Side-chain swaps in a nanobody against a DUF3237 protein

The target is a DUF3237 domain-containing protein from Actinomycetota: MPTLTSLCTIVVTLDFTPIGKVGTGLRIDVPFSGVATSSHWDGERPVEGVDYVTIDGNGIQQLDIRGRIGTGKEVVSYRAVGRGNEAGPMELLVFETANEELAHLNSTIAVAVGSVDGNQLTLDVSAVER

The starting binder is a nanobody, numbered sequentially rather than by an antibody scheme: DVQLVESGGGLVQPGGSLRLSCAASGFTDDDYLMGWFRQAPGKEREFIGAIYWDVGATYYADSEQGRFTISRDNSKNTLYLQMNSLRPEDTAVYYCAKADGKTTYFRSEKVYDYWGQGTLVTVSS

This is the structural model for those sequences.
């Protein structure tokens, strides 16, 4: 049975840019910015990215995210896919970084559960471990 | 002082049409979301659809099956709900609502900061 180990908490402000109704549903781009905190580093690291949301005919938000945590030599790029509903988003994340101290993230799969309050999203991110 | 006032409700026969209006006042920007909800007797309030005011993009719940259309008139700051092919099960109090800012969680009542008083629609022969 895989286990979950806390990796970080992401708190971001969401900026909603509606695209409109297209063939796949209602498209909205959601740029976001904020911070990540973790027991694995001191203080806050900046977070920035975009969620390319499609809301399908059943009201499910299809999440497609490209983001970054940290800057400079400590930067980690991530991609996420997910689903959103009234309870908030759930996501699956994968990472890329050239930083040697964070290199374990290149082979890490994570999951996240979030809640939204107004334009603020809080995501609890956990690494999946064997 | 945000105020929302619905009007246009009334008695209509099955198969008929009705247009509801929601006059909005007390704000000056267009960076917001508005929605239509309804509440039938003895039921929870149900999401009908929403509009992002600035771009005019709309979303509809599947339950109305294409019978309802949301539109707006910027010059009158008024939201409309055009309802066609009305059925007895459409009988409800209809509410408009406004959220400050935009969200993708617009199906949830919790994201709306302001609500109108409602207007009763009765579909009966």
């Amino acid at each position: 049975m895989p286990t979950l180990t806390s990796l970080c908490t992401i708190v971001v402000t969401l900026d909603f840019t509606p695209i409109g109704k297209v063939g796949t549903g209602l498209r909205i781009d959601v740029p976001f910015s904020g911070v990540a905190t973790s027991s694995h580093w001191d203080g806050e690291r900046p977070v920035e990215g975009v969620d390319y949301v499609t809301i399908d005919g059943n009201g499910i938000q299809q999440l497609d995210i490209r983001g970054r945590i940290g800057t400079g030599k400590e930067v980690v790029s991530y991609r996420a896919v997910g689903r959103g509903n009234e309870a908030g988003p759930m996501e699956l994340l994968v990472f890329e970084t050239a930083n040697e101290e964070l290199a374990h993230l290149n082979s890490t799969i994570a999951v996240a559960v979030g809640s939204v309050d107004g334009n603020q999203l809080t995501l609890d991110v956990s690494a999946v471990e064997r | 002082d945000v105020q929302l006032v619905e009007s246009g409700g009334g008695l209509v026969q099955p198969g008929g049409s009705l247009r509801l209006s929601c006059a909005a006042s007390g704000f000056t920007d267009d960076d917001y979301l508005m929605g239509w909800f309804r509440q039938a007797p003895g039921k929870e309030r149900e999401f009908i659809g929403a509009i992002y005011w600035d771009v005019g993009a709309t979303y509809y719940a599947d339950s109305e099956q294409g019978r309802f259309t949301i539109s707006r008139d910027n010059s009158k700051n008024t939201l409309y709900l055009q309802m066609n092919s009305l059925r007895p099960e459409d009988t409800a109090v209809y509410y408009c609502a406004k959220a400050d800012g935009k969200t993708t969680y617009f199906r949830s009542e919790k994201v709306y900061d302001y609500w109108g008083q409602g207007t009763l629609v009765t579909v009966s022969s």

All structures and outcomes here are a structural model's predictions, plausible but unverified by experiment.

Q: Binder Tyr52 in CDR2 rests against target Pro18, and binder Arg107 in CDR3 against target Gly59. What do p.Tyr52Asp and p.Arg107Lys do together?

A: The variant ranks far lower than the start, which remains the running best. It cannot be placed reliably on the target. Trading a ring that suits proline for a small charged group may be costly, but the two effects cannot be separated.

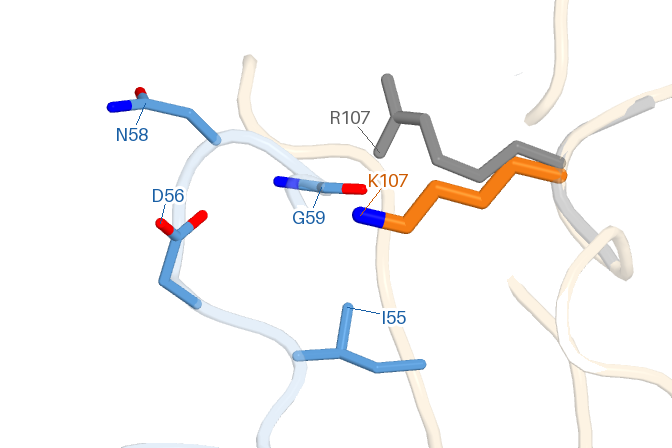
The p.Arg107Lys swap, laid onto the earlier pose near target Asp56, Asn58 and Gly59, with the old side chain gray, the new one orange and target residues blue. In every panel, a dashed line is a polar contact in that particular model; some don't hold up in repeat predictions, and the text doesn't count them.

Q: Binder Thr104 in CDR3 touches target Phe16, Ile28 and Ile55, and hydrogen-bonds to target Gln61 through both backbone and side chain. How does p.Thr104Ile fare?

A: It is expected to enhance affinity and becomes the running best. Ile104 contacts target Phe16, Ile28, Val53 and Gln61. A better fit to this largely nonpolar patch of strands probably outweighs losing the hydroxyl's hydrogen bond.

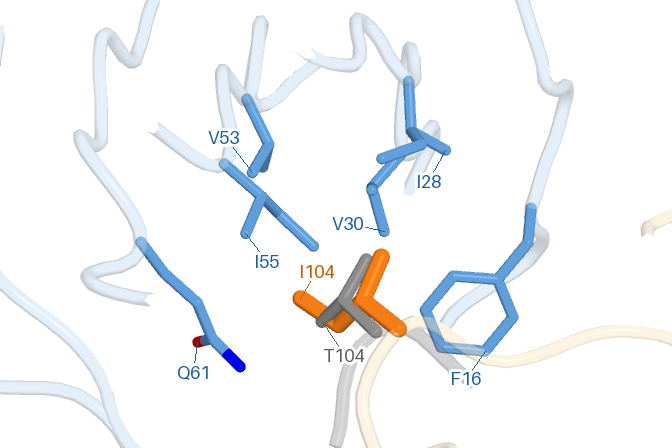
The p.Thr104Ile swap among target Phe16, Ile28, Val53 and Gln61.

Q: Binder Val55 in CDR2 grazes target Pro18, while binder Gly101 in CDR3 has no lasting contact. What follows from p.Val55Ile with p.Gly101Arg?

A: The pair ranks higher, and both swaps are kept. Binder Ile55 sits more fully against target Pro18, Arg101 brushes target Asn119, and binder Tyr105 gains target Phe16. Better cover of the proline may help, though neither swap is tested alone.

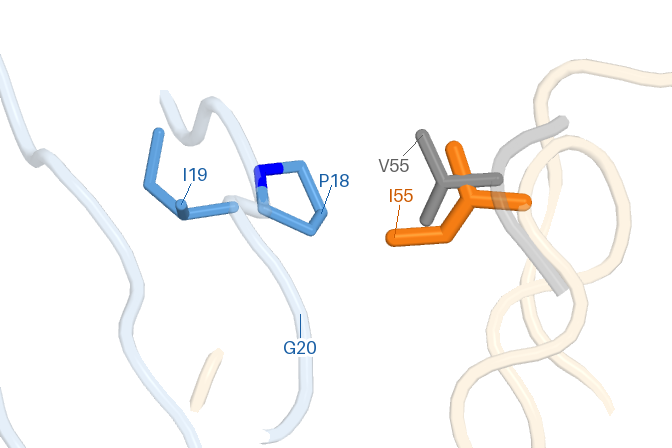
The p.Val55Ile swap beside target Pro18, Ile19 and Gly20.

Q: Binder Tyr105 in CDR3 lies against target Phe16, Asn85, Glu86 and Val116. What is the effect of p.Tyr105Met?

A: It is predicted to impair binding, so tyrosine stays. Of those partners, Met105 retains only Val116, and binder Arg107 loses target Glu86. Despite gains at target Ile55 and Asp56, a slim, flexible chain seems a poor substitute for a broad ring.

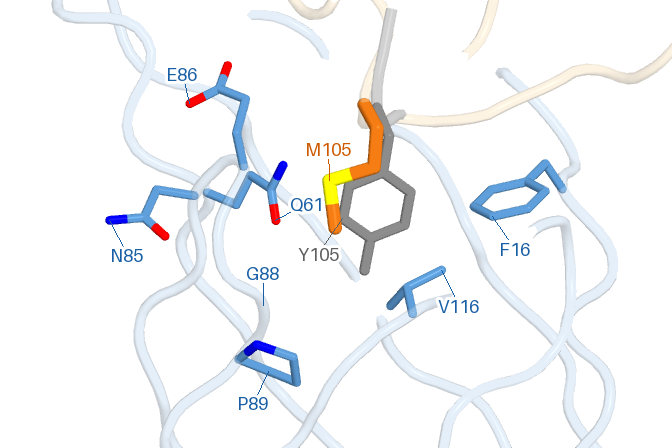
The p.Tyr105Met swap with target Phe16, Asn85, Glu86 and Val116.

Q: Binder Tyr52 meets target Pro18, and binder Arg107 now meets target Glu86. How does p.Tyr52Val with p.Arg107Tyr compare?

A: This variant underperforms badly in silico and is dropped. With no trustworthy placement, contacts cannot explain why. Losing the ring beside proline or the positive charge near glutamate could each matter.

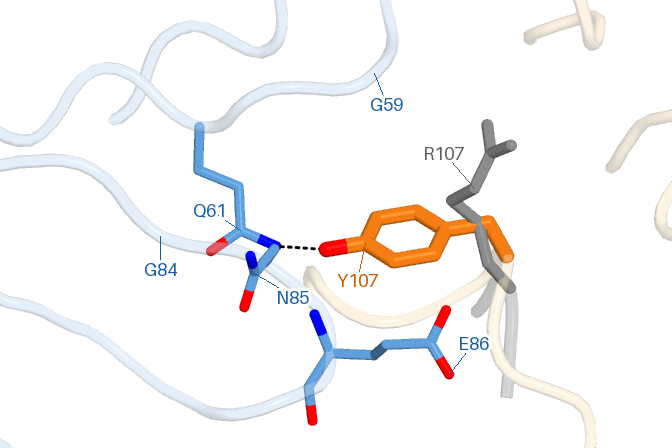
The p.Arg107Tyr swap near target Gly59, Gln61 and Glu86.

Q: What happens when p.Tyr52Leu and p.Tyr105Thr replace two binder rings, one on target Pro18 and the other on target Phe16, Asn85, Glu86 and Val116?

A: Affinity is expected to fall sharply, and the running best stands. The model finds no dependable arrangement for the complex. The smaller side chains presumably cover too little surface, though the share of each is unknown.

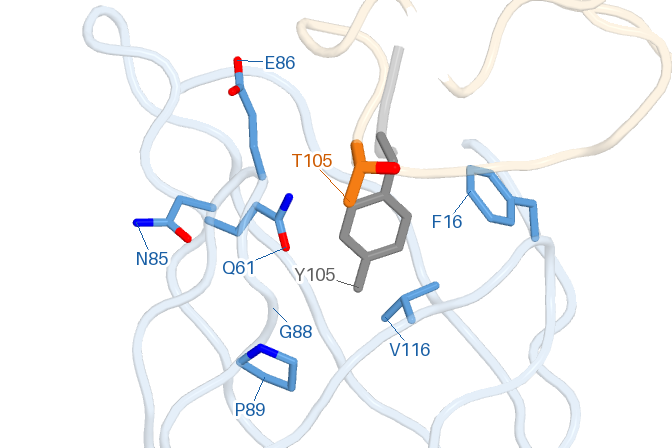
The p.Tyr105Thr swap with target Phe16, Asn85, Glu86 and Val116.

Q: Binder Thr103 in CDR3 leans on target Phe16. What does removing a methyl group with p.Thr103Ser do?

A: The ranking is about unchanged, and threonine is retained. Ser103 only skims target Phe16, suggesting that the methyl contributes little.

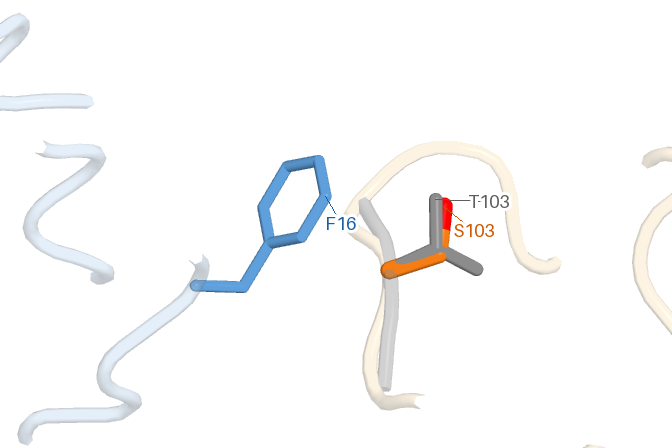
The p.Thr103Ser swap beside target Phe16.

Q: Binder Tyr59 in CDR2 covers target Leu26, Ile55 and Gly59, while binder Thr103 touches target Phe16. Where does p.Tyr59Phe with p.Thr103Asp rank?

A: It ranks far lower, and neither swap is kept. Phe59 loses target Gly59, while Asp103 still touches target Phe16. Binder Tyr105 and Arg107 lose target Phe16 and Glu86, respectively. The missing tyrosine hydroxyl, a carboxylate against a nonpolar ring, or both may be responsible.

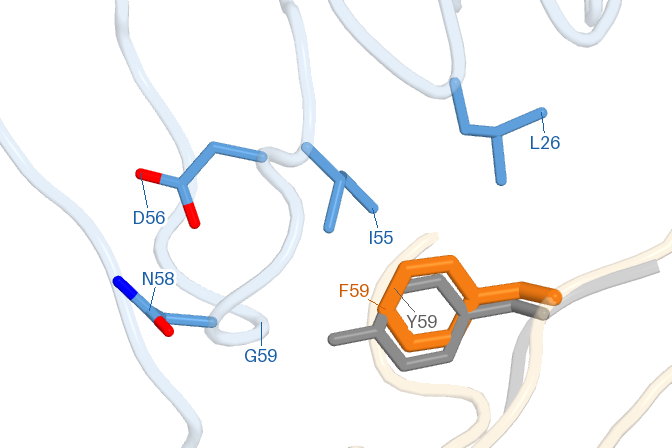
The p.Tyr59Phe swap near target Leu26, Ile55 and Gly59.

Q: With binder Tyr59 on target Leu26, Ile55 and Gly59, and binder Arg107 on target Glu86, what comes of p.Tyr59Leu plus p.Arg107Gln?

A: The pair is expected to hurt greatly and is set aside. Leu59 has no lasting contact, and binder Phe106 loses target Leu26. Gln107 stays on target Glu86 and hydrogen-bonds to it through its own backbone. That apparently cannot offset the lost ring contacts and positive charge.

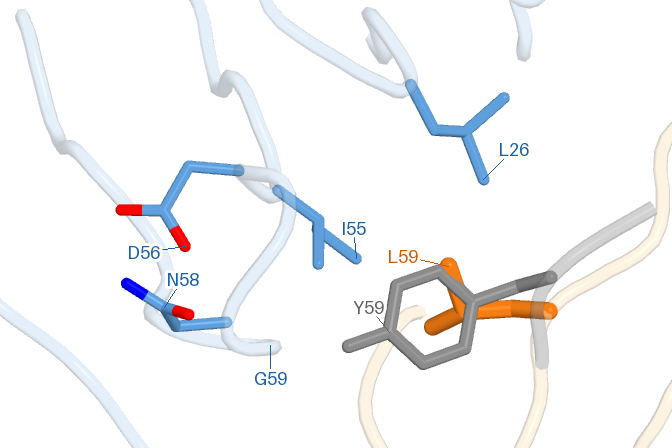
The p.Tyr59Leu swap near target Leu26, Ile55 and Gly59.

Q: Binder Tyr52 touches target Pro18, and binder Phe106 in CDR3 touches target Leu26 and Ile55. How do p.Tyr52Phe and p.Phe106Val fare together?

A: They are predicted to impair binding severely, leaving the running best in place. Phe52 keeps target Pro18 and adds Ile28, but Val106 makes no steady contact, and neighboring contacts rearrange. Valine's short reach is a plausible cause, although this variant does not isolate it.

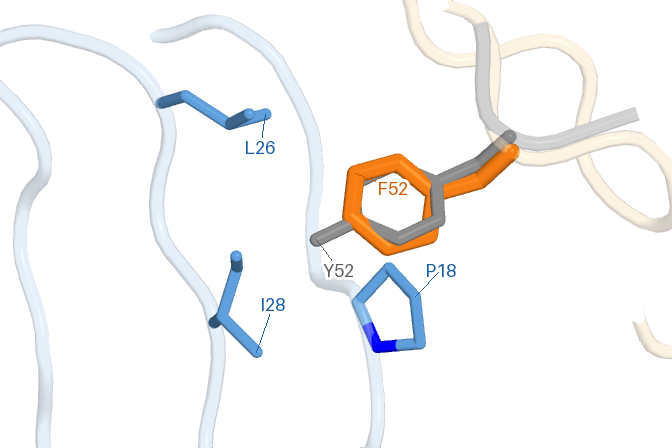
The p.Tyr52Phe swap with target Pro18, Leu26 and Ile28.

Q: What does p.Thr103Ile do where binder Thr103 meets target Phe16?

A: It ranks lower and is not adopted. Ile103 still meets target Phe16, but the nanobody shifts. Despite some new contacts, binder Tyr52 and Ile55 leave target Pro18, and binder Tyr59 leaves target Leu26. The added bulk may pry CDR2 from its seat.

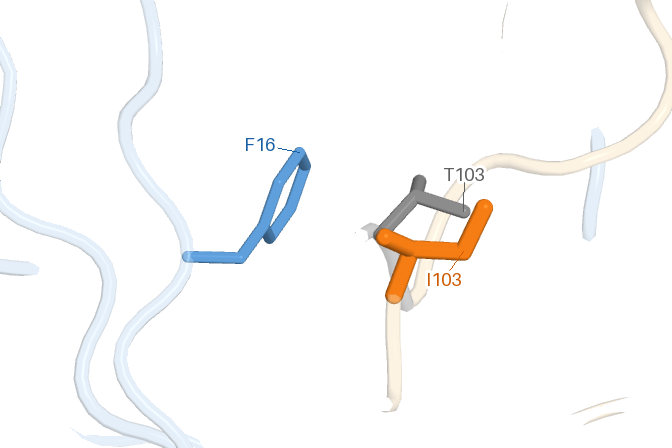
The p.Thr103Ile swap beside target Phe16.

Q: Binder Lys102 in CDR3 lies along target Pro18, and binder Tyr105 spans target Phe16, Asn85, Glu86 and Val116. What results from p.Lys102Asp with p.Tyr105Met?

A: The variant underperforms by a wide margin in silico and is discarded. It docks differently, with Asp102 on target Leu26 and Met105 on target Leu14, Asp15, Phe16 and Asn119. Methionine alone costs less, so the charge reversal probably adds to the harm.

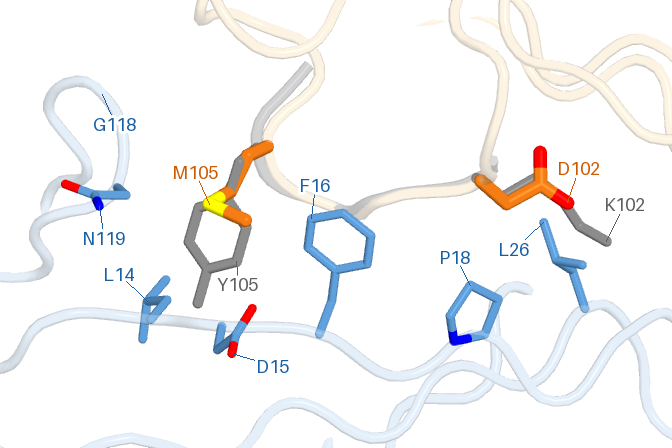
The p.Tyr105Met and p.Lys102Asp swaps near target Leu14, Phe16, Pro18 and Leu26, with the old binder laid onto the new pose.

Q: Binder Ile104 contacts target Phe16, Ile28, Val53 and Gln61, next to binder Tyr105 on target Phe16, Asn85, Glu86 and Val116. What about p.Ile104Val with p.Tyr105Phe?

A: Reduced affinity is expected, so neither carries forward. Val104 trades target Val53 for Ile55 and makes a backbone hydrogen bond to target Gln61, while Phe105 trades target Phe16 for Gln61. Either trimmed side chain might loosen the fit.

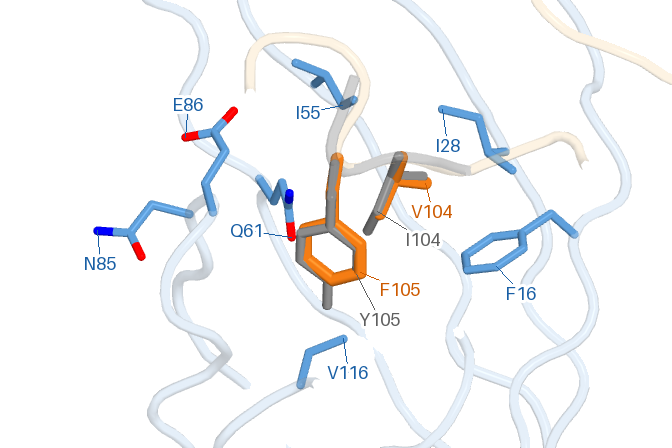
The p.Ile104Val and p.Tyr105Phe swaps among target Phe16, Ile28, Gln61 and Val116.

Q: In CDR3, binder Asp100 has no stable target partner, and binder Lys102 touches target Pro18. How does p.Asp100Asn with p.Lys102Asn compare?

A: It outperforms the running best in silico and replaces it. Asn100 still has no partner and Asn102 still touches target Pro18, so the contacts do not explain the gain from making both residues neutral.

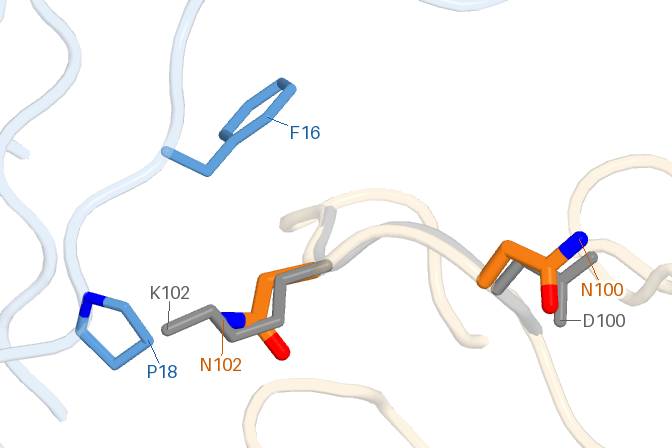
The p.Lys102Asn and p.Asp100Asn swaps with target Phe16 and Pro18.

Q: Binder Ile104 sits among target Phe16, Ile28, Val53 and Gln61, its backbone now hydrogen-bonded to that glutamine. What does p.Ile104Trp do?

A: It ranks far lower, and isoleucine stays. No reliable bound structure emerges. Tryptophan is hydrophobic, but its double ring is probably too large for this site.

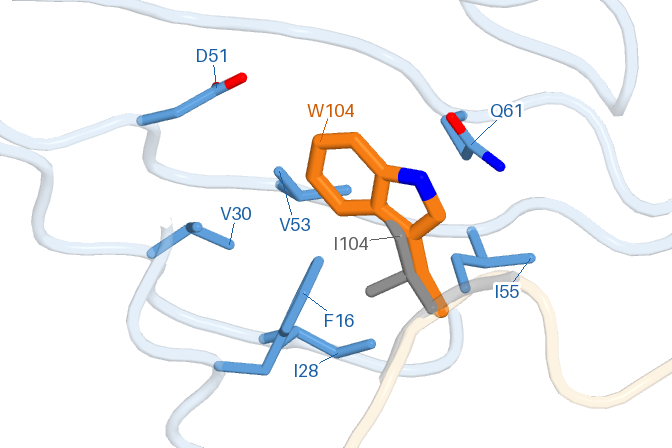
The p.Ile104Trp swap among target Phe16, Ile28, Val53 and Gln61.

Q: Binder Ile55 rests on target Pro18, and binder Ile104 on target Phe16, Ile28, Val53 and Gln61. What happens when p.Ile55Val and p.Ile104Thr restore the starting residues?

A: The reversal is expected to hurt and is not kept. Val55 only grazes target Pro18, and Thr104 regains its side-chain hydrogen bond to target Gln61 but loses Val53. The binder gains contacts at target Gly20 and Gly59, while its Tyr105 and Arg107 leave target Glu86. The result fits a preference for fuller nonpolar contact.

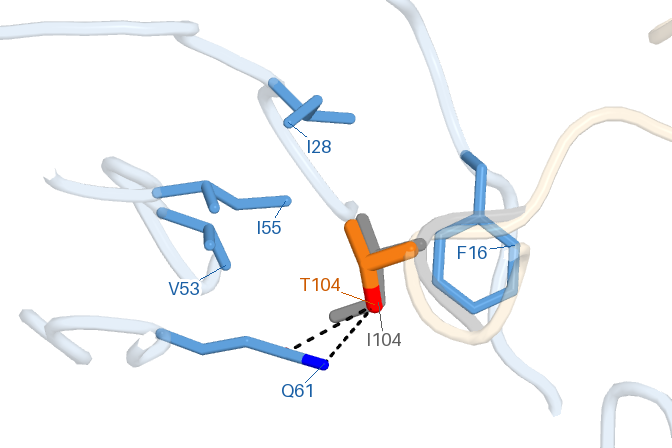
The p.Ile104Thr swap among target Phe16, Ile28, Val53 and Gln61.

Q: How does p.Ile104Asp fare in the same site, where binder Ile104 meets target Phe16, Ile28, Val53 and Gln61?

A: A large loss of affinity is predicted, and the running best holds. Asp104 hydrogen-bonds to target Gln61 and touches target Phe16 and Ile28, but misses Val53. Burying a charge among nonpolar residues likely costs more than the hydrogen bond repays.

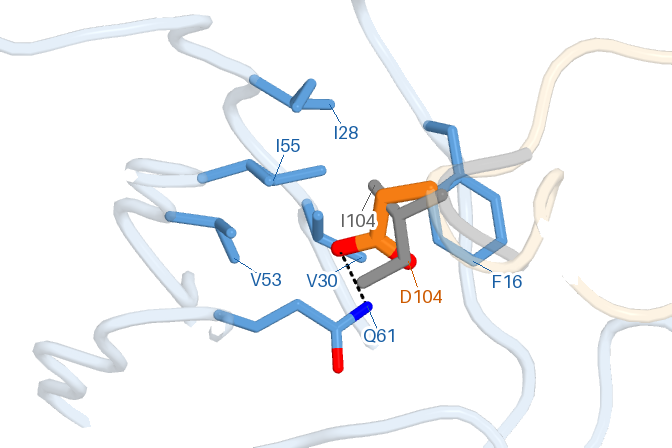
The p.Ile104Asp swap among target Phe16, Ile28, Val53 and Gln61.

Q: Binder Thr103 still leans on target Phe16. What does p.Thr103Ser do now that binder Asn100 and Asn102 are present?

A: It again ranks about level, so threonine remains. Serine's lighter touch on target Phe16 appears to be sufficient here too.

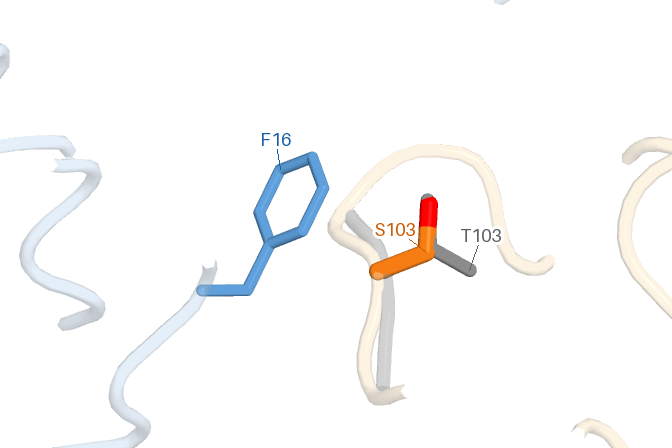
The p.Thr103Ser swap next to target Phe16.

The overall best design carries p.Val55Ile, p.Asp100Asn, p.Gly101Arg, p.Lys102Asn and p.Thr104Ile. It ranks far higher than the start, and its interface is predicted with confidence. Its sequence is: DVQLVESGGGLVQPGGSLRLSCAASGFTDDDYLMGWFRQAPGKEREFIGAIYWDIGATYYADSEQGRFTISRDNSKNTLYLQMNSLRPEDTAVYYCAKANRNTIYFRSEKVYDYWGQGTLVTVSS

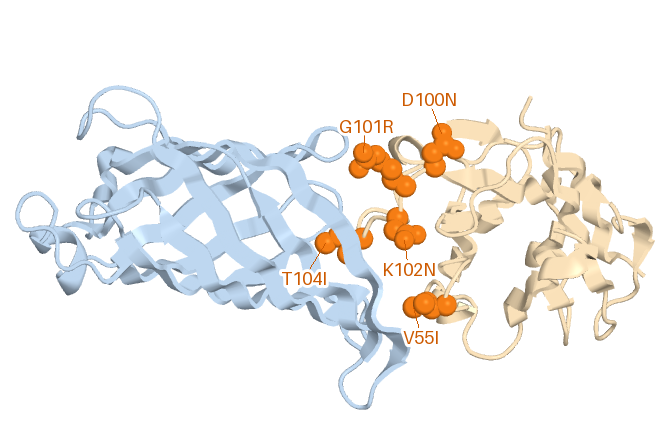
The whole final complex, with the target pale blue, the binder pale orange and side chains that differ from the start as orange spheres.

The predictions favor a binder that covers the target's nonpolar strand surface with closely fitting side chains. The clearest case is binder position 104, where isoleucine reaches target Phe16, Ile28 and Val53 and outranks polar threonine, charged aspartate and bulky tryptophan.

Around it, the model favors aromatic binder residues: Tyr52 on target Pro18, Leu26 and Ile28; Tyr59 and Phe106 on target Leu26 and Ile55; and Tyr105 across target Phe16, Asn85, Glu86 and Val116. Of these, only Tyr105 is tested alone. Paired swaps also support binder Ile55 and Asn102 on target Pro18, and keeping binder Arg107 by target Glu86, which also hydrogen-bonds to the backbone of binder Ser108. Binder position 103 suits a small threonine or serine.

The predictions argue against removing the rings, adding bulk at 103 or 104, and placing aspartate against the nonpolar surface, even when it offers another hydrogen bond.